# Nanobody mutations against a BetR domain protein

The target is a BetR domain protein from Negativicutes, and the sequence used here may be just one domain of it. Its binding site is largely helical, with adjoining loops, and combines small side chains, exposed backbone, hydrophobic residues and charged groups.

Target sequence: MFNKHKFKASIIAAGMNMEDVANFLGLNTSTLYRKINGSSDFTRIEIKKIQDLLNLDMCKIGEIFFT

Starting nanobody (VHH) sequence: EVQLLESGGGEVQPGGSLRLSCAASGFTGVFDYMSWYRQAPGKQREWVSTIKSDGKAFYAESVKGRFTISRDNAKNTLYLQMSSLRAEDTAVYYCAAFDKARVEYYDDSGYDSGYWGQGTLVTVKP

Structure prediction before any mutation:
């Protein structure tokens, strides 16, 4: 289960908005919002890119992507 | 008071190069993220590149392979080496620095949580 609030907090701390994150992941904005809203899944590669950008440890990864 | 000051902007021909610098003062420590953004006339500010305190760098697709971000943590200085410049790169370039301790909003852009310079103009003549 995706935690939208913790995700947004992490990208704000990096100075990015949703459009910036979509650009980083190579997605259009609507595709990113579908993943955030649970209509489609993040790929393993997308999660890894997010983890690397945001310095997420395994605890934070679990809190954002798997709760 | 934290202040960021950009320099190195100017006019350049297509295919040319410029190096931007940004000096930060008044901050005790190392910023978690330092970034370059740009805003072309009549357009929204857009993300260009981010570098973390450990030196790991990330780029927008439109600049990947042409721009190189770097930082000197001892001097709190951010750099952007721009190469293969094109007319579409014409913009005011903004230095930004972000500290995790300043995050105060959900659902905002995040730009309000950072420190920003006044910008330096880069013009690529057609």
């Amino acid at each position: 289960m995706f935690n939208k609030h913790k995700f947004k907090a992490s990208i704000i701390a990096a100075g990015m908005n949703m459009e910036d994150v979509a650009n980083f992941l190579g997605l259009n904005t609507s595709t990113l919002y579908r993943k955030i809203n649970g209509s489609s899944d993040f790929t393993r590669i997308e999660i890894k890119k997010i983890q690397d950008l945001l310095n997420l440890d395994m605890c934070k990864i679990g809190e954002i992507f798997f709760t | 008071e934290v202040q960021l000051l950009e320099s190195g902007g100017g006019e350049v021909q297509p295919g040319g190069s410029l190096r931007l610098s940004c000096a930060a003062s008044g901050f005790t420590g190392v910023f978690d993220y330092m970034s370059w953004y740009r805003q072309a006339p009549g357009k929204q500010r857009e993300w260009v590149s981010t570098i973390k305190s450990d030196g790991k760098a990330f780029y927008a697709e439109s600049v990947k392979g042409r721009f190189t971000i770097s930082r000197d943590n001892a001097k709190n200085t951010l750099y952007l080496q721009m190469s293969s410049l094109r007319a579409e790169d014409t913009a005011v370039y903004y230095c930004a620095a972000f500290d995790k301790a300043r995050v105060e909003y959900y659902d905002d852009s995040g730009y309000d949580s950072g420190y920003w310079g006044q910008g330096t103009l880069v013009t690529v003549k057609p």

Every structure and outcome here is computed, and none is measured. Residues are numbered sequentially along each chain, not by an antibody scheme. Each candidate is made from the parent sequence, meaning the best design so far, and compared with it.

## Candidate 1: F58L+F98Y

Problem: Does F58L+F98Y affect how the nanobody binds the target?

Solution: It seems to: predicted binding weakens sharply. In the parent, binder Phe58 in CDR2 rests against target Phe24, Asp52 and Leu53, while binder Phe98 in CDR3 covers target Ala14 and Gly15. The candidate loses one ring, adds a hydroxyl to the other and has no reliable bound model. Either mutation could be responsible.

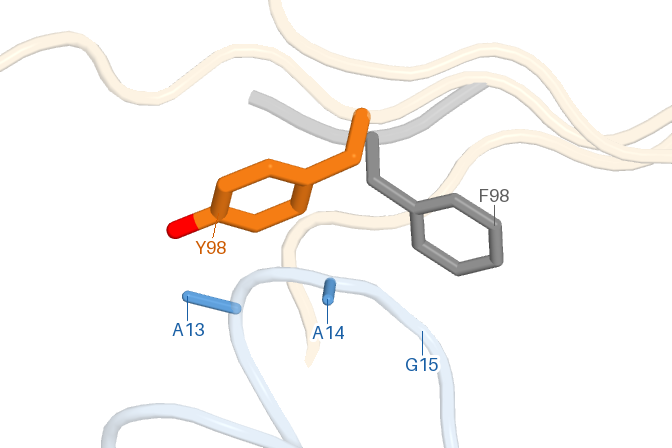
F98Y is overlaid on the parent pose, with the old side chain gray, the new one orange and target Ala13, Ala14 and Gly15 blue. The close-ups each come from a single predicted structure, whose polar contacts are dashed; the description keeps to bonds found in a majority of the models.

## Candidate 2: Y33H+Y105L

Problem: Should Y33H+Y105L be avoided?

Solution: Yes, predicted binding drops steeply. Binder Tyr33 in CDR1 touches target Ala14 and hydrogen-bonds to the backbone of target Leu53, whereas binder Tyr105 in CDR3 has no consistent partner. The candidate cannot be placed with confidence. Histidine may be too short for that bond, but neither mutation is isolated.

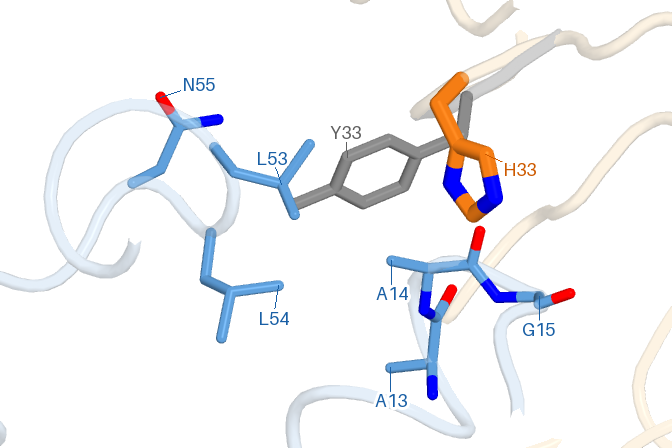
Y33H is overlaid on the parent pose near target Ala14 and Leu53.

## Candidate 3: V103M+Y105W

Problem: Is V103M+Y105W a gain-of-affinity pair?

Solution: No, it greatly reduces predicted affinity. Binder Val103 in CDR3 fits against target Ile12 and Ala13 in the parent, and the candidate finds no dependable fit. Larger side chains may crowd this helix, though the fault could lie at either position.

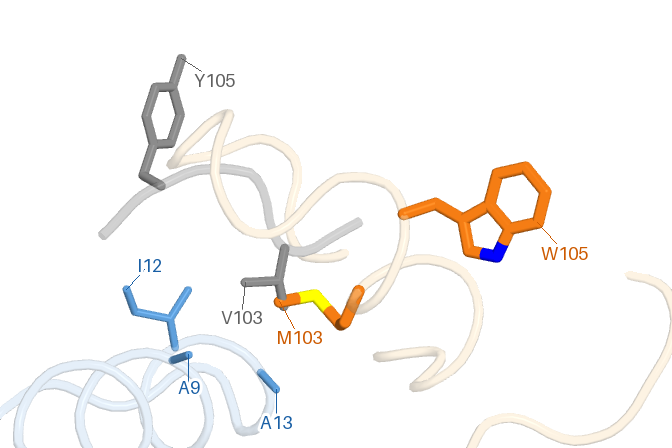
V103M+Y105W is shown with target Ala9, Ile12 and Ala13.

## Candidate 4: Y106P

Problem: Is the Y106P candidate worse at binding than the parent sequence?

Solution: No, it is predicted to be about equivalent. Binder Tyr106 in CDR3 only grazes target Ile12, and proline makes no lasting contact, so the ring appears to contribute little. The mutation is not kept.

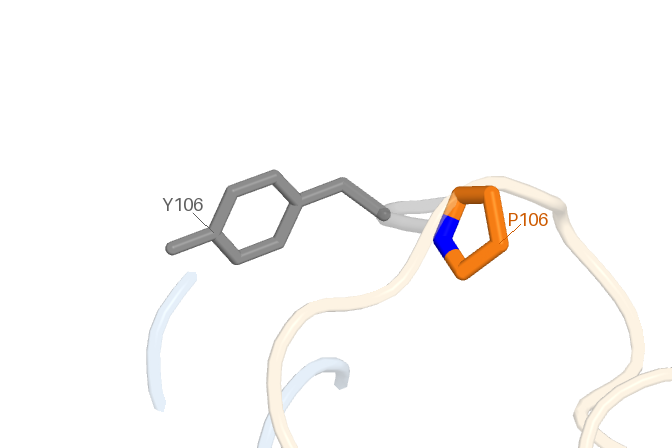
Y106P is shown with the parent overlaid on the new pose.

## Candidate 5: S113E

Problem: Does S113E change binding to the target?

Solution: It seems to: modelled binding becomes much weaker. Binder Ser113 in CDR3 hydrogen-bonds to the backbone of target Ile12, and with glutamate no convincing complex emerges. A longer, charged side chain that cannot donate a hydrogen bond probably sits poorly so near the backbone.

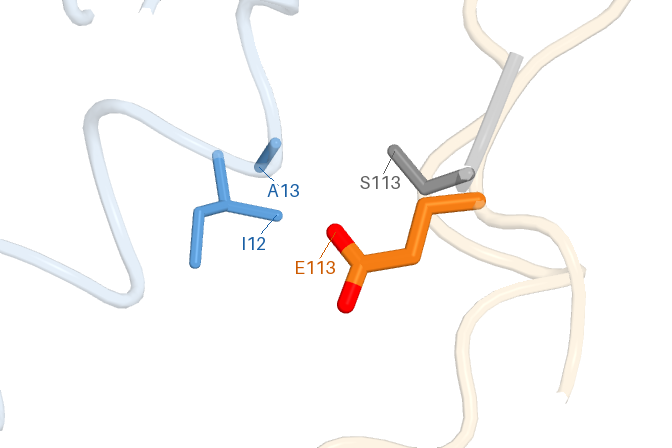
S113E is overlaid on the parent pose beside target Ile12 and Ala13.

## Candidate 6: F98L+S113G

Problem: Should F98L+S113G be avoided?

Solution: Yes, computed binding falls heavily. The binder gives up both the ring over target Ala14 and Gly15 and the hydroxyl that bonds to target Ile12, and its placement becomes uncertain. This pair alone cannot show which loss matters.

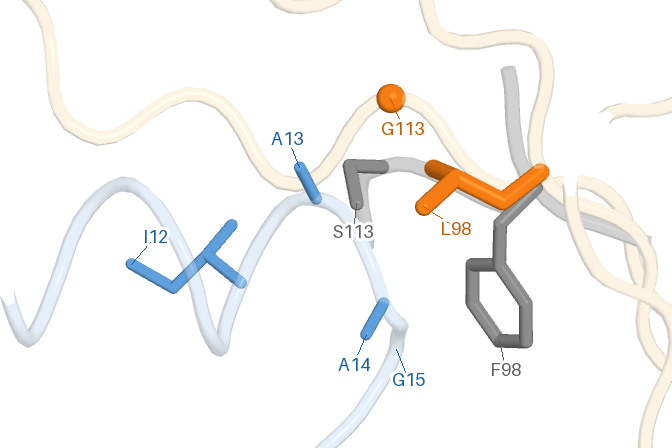
F98L+S113G is overlaid on the parent pose along target Ile12 to Gly15.

## Candidate 7: K52V

Problem: Is K52V a gain-of-affinity mutation?

Solution: No, predicted affinity is far lower. Binder Lys52 in CDR2 lies against target Asn55 and hydrogen-bonds to both that residue and the backbone of target Asp52. Short, nonpolar valine cannot supply those bonds, which may be why no trustworthy pose results.

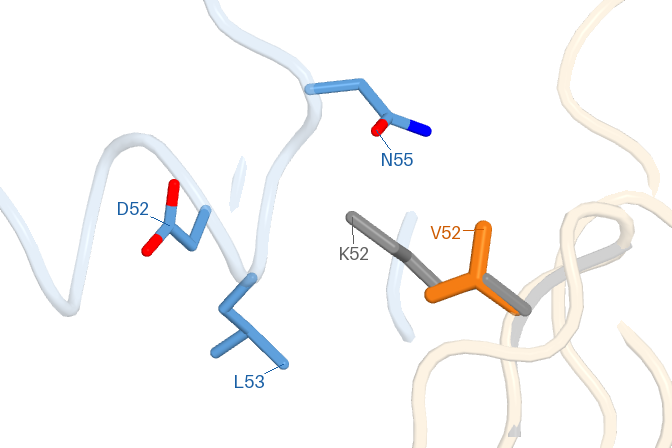
K52V is overlaid on the parent pose near target Asp52, Leu53 and Asn55.

## Candidate 8: F98L

Problem: Does the F98L candidate bind less well than the parent sequence?

Solution: Yes, it is predicted to be far worse. Even with binder Ser113 intact, no reliable complex forms, so F98L alone could account for candidate 6. Target Ala14 and Gly15 offer little side-chain bulk, and a flat ring plausibly covers them better than branched leucine.

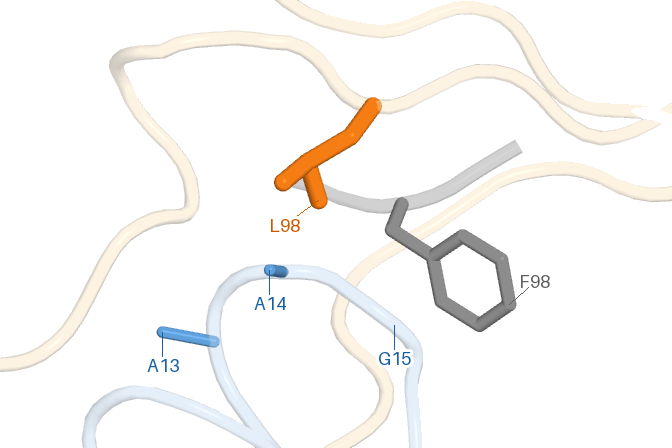
F98L is shown with target Ala13, Ala14 and Gly15.

## Candidate 9: S109T

Problem: Does S109T affect binding?

Solution: It seems to: predicted binding weakens. Binder Ser109 in CDR3 merely brushes target Ile12, Met16 and Asn17, yet threonine leaves the pose uncertain. Such faint contacts do not explain the loss. The starting design is still the parent sequence.

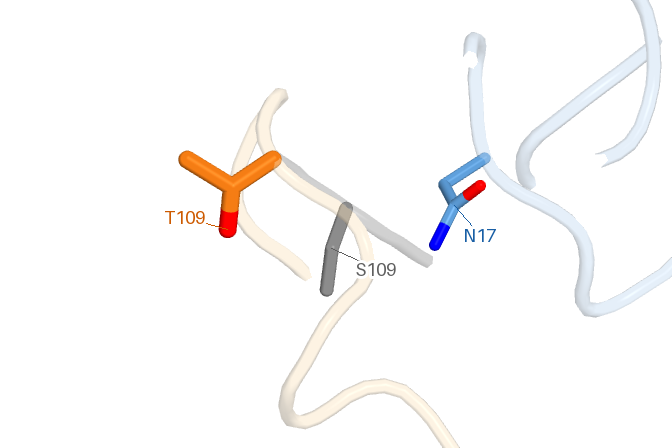
S109T is shown beside target Asn17.

## Candidate 10: Y106G+Y111R

Problem: Should Y106G+Y111R be avoided?

Solution: No, it boosts predicted binding. Binder Tyr111 in CDR3 leans on target Gly15 and hydrogen-bonds to target Asp20. Arginine instead forms a salt bridge with Asp20, and its backbone bonds to that of Gly15. Binder Gly106 has no regular partner.

In the binder framework, Tyr37 gains packing and a hydrogen bond with target Asp20, and Trp47 reaches target Asn23, while in CDR3 Phe98 loses touch with target Ala14. Charge pairing is a plausible source of the gain, but glycine may also help by freeing the loop. Both mutations enter the parent sequence.

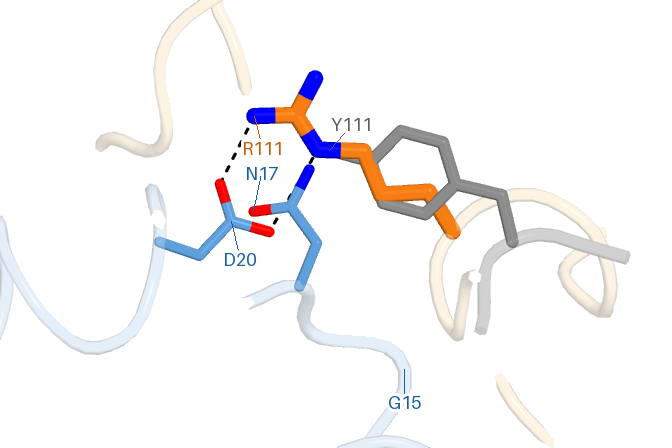
Y111R is shown with target Gly15, Asn17 and Asp20.

## Candidate 11: Y33E

Problem: Does Y33E bring a gain in affinity?

Solution: No, it cuts predicted affinity severely. Binder Tyr33 spans target Ala14 and the Leu53 backbone, while the glutamate version has no well-defined pose. A carboxylate is probably a poor partner here because it cannot donate a hydrogen bond to a backbone carbonyl.

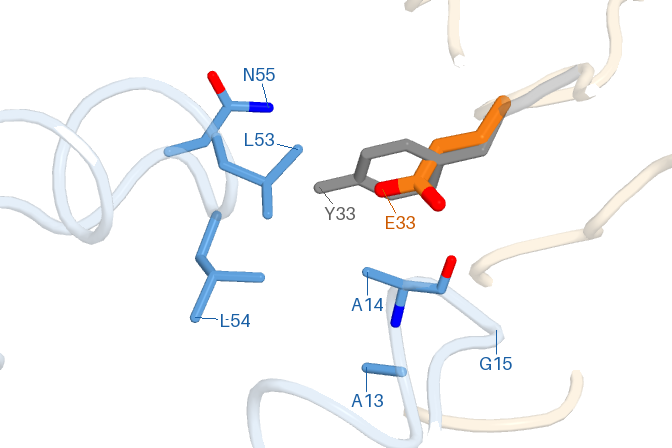
Y33E is overlaid on the parent pose near target Ala14 and Leu53.

## Candidate 12: K56E

Problem: Is the K56E candidate worse at binding than the parent sequence?

Solution: No, modelled binding is about the same. Binder Lys56 in CDR2 forms a salt bridge with target Asp52 in the starting design but has no persistent contact in the current parent. Glutamate puts a like charge near Asp52 at no evident cost, suggesting a tolerant position. The parent keeps lysine.

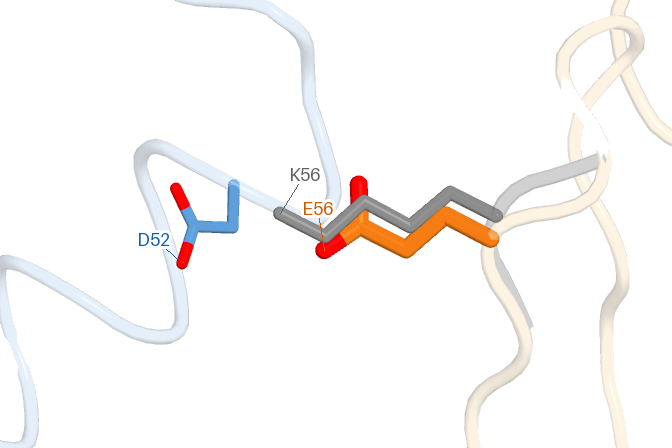
K56E is shown beside target Asp52.

## Candidate 13: F58M

Problem: Does F58M alter how the nanobody binds?

Solution: It seems to: computed binding weakens. Methionine at binder position 58 still meets target Phe24 and Leu53 but no longer target Asp52, and binder Arg111 loses its backbone bond to target Gly15. A broad, rigid ring likely fills this patch better than a flexible chain, so phenylalanine stays.

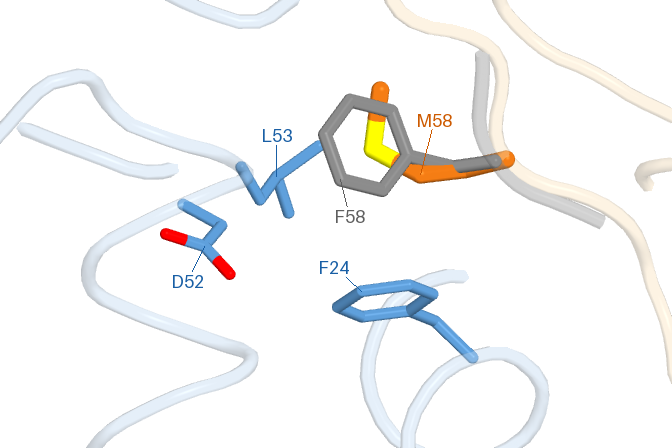
F58M is shown with target Phe24, Asp52 and Leu53.

## Candidate 14: G110S

Problem: Should G110S be avoided?

Solution: Yes, predicted binding drops. Binder Gly110 in CDR3 skims target Ile12, Gly15 and Met16, whereas serine holds no stable contact. Binder Phe98 regains target Ala14, but binder Tyr37 lets go of target Asp20, and the backbone bond from binder Arg111 to target Gly15 disappears. Glycine, which is retained, may allow a loop shape that serine disfavors.

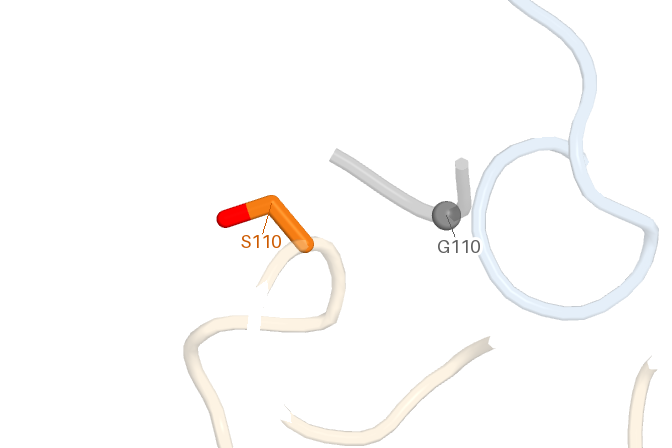
G110S is shown with the parent overlaid on the new pose.

## Candidate 15: E104N

Problem: Is E104N a gain-of-affinity mutation?

Solution: Yes, predicted affinity improves. At binder position 104 in CDR3, glutamate and asparagine alike make only glancing contact with target Ile12. A negative charge is removed, but the contacts do not explain the gain. E104N joins the parent sequence.

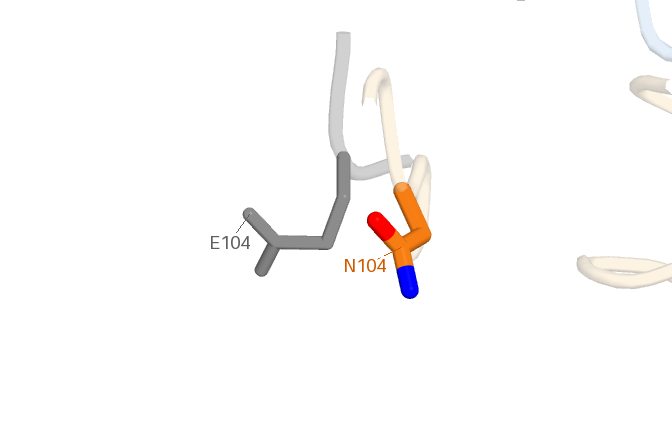
E104N is shown with no target residue near enough to draw.

## Candidate 16: Y33R

Problem: Is the Y33R candidate worse at binding than the parent sequence?

Solution: No, it is predicted to be better. Like tyrosine, binder Arg33 rests on target Ala14 and hydrogen-bonds to the backbone of target Leu53. Together with the glutamate and histidine candidates, this suggests a need for a long hydrogen-bond donor, although the unchanged contacts do not show why arginine surpasses tyrosine. Y33R is kept.

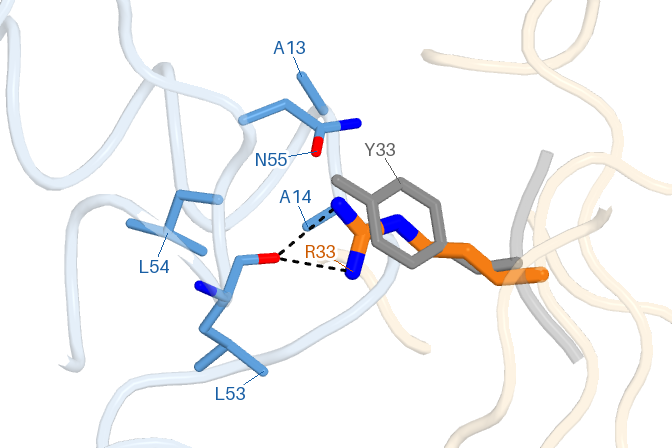
Y33R is shown with target Ala14, Leu53 and their neighbors.

## The resulting design

The best design overall carries Y33R+E104N+Y106G+Y111R. It is predicted to bind far better than the start, and its interface is modelled with confidence.

Final sequence: EVQLLESGGGEVQPGGSLRLSCAASGFTGVFDRMSWYRQAPGKQREWVSTIKSDGKAFYAESVKGRFTISRDNAKNTLYLQMSSLRAEDTAVYYCAAFDKARVNYGDDSGRDSGYWGQGTLVTVKP

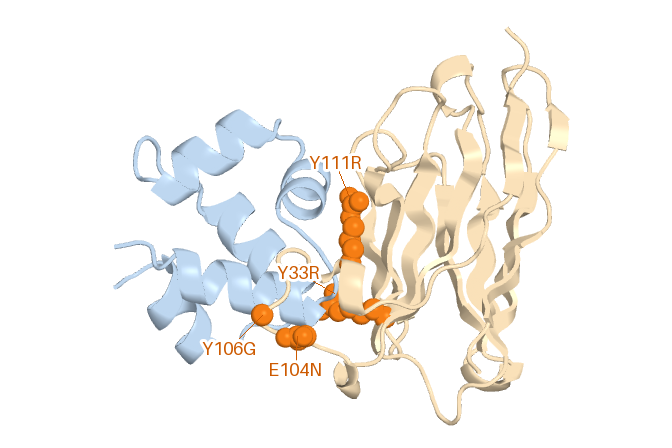
The whole complex shows the target in pale blue, the binder in pale orange and the mutated side chains as orange spheres.

## What this target wants from a binder

The predictions favor long hydrogen-bond donors facing the target backbone: binder Arg33 for target Leu53, and binder Lys52 for target Asp52. They also favor binder Arg111 opposite target Asp20, though it is tested only alongside binder Gly106.

Aromatic rings carry much of the modelled packing. Binder Phe58 and Trp47 share the patch around target Phe24, binder Phe98 covers target Gly15, and binder Tyr37 meets target Asp20. Elsewhere in CDR3, the predictions favor Asn104 and small residues at Ser109, Ser113 and Gly110, whose backbone bonds to target Met16 in the final model. Binder positions 56 and 106 appear more forgiving.

The predictions argue against glutamate at binder positions 33 and 113, valine at 52, aliphatic replacements for the rings at 58 and 98, and added bulk at 109 and 110.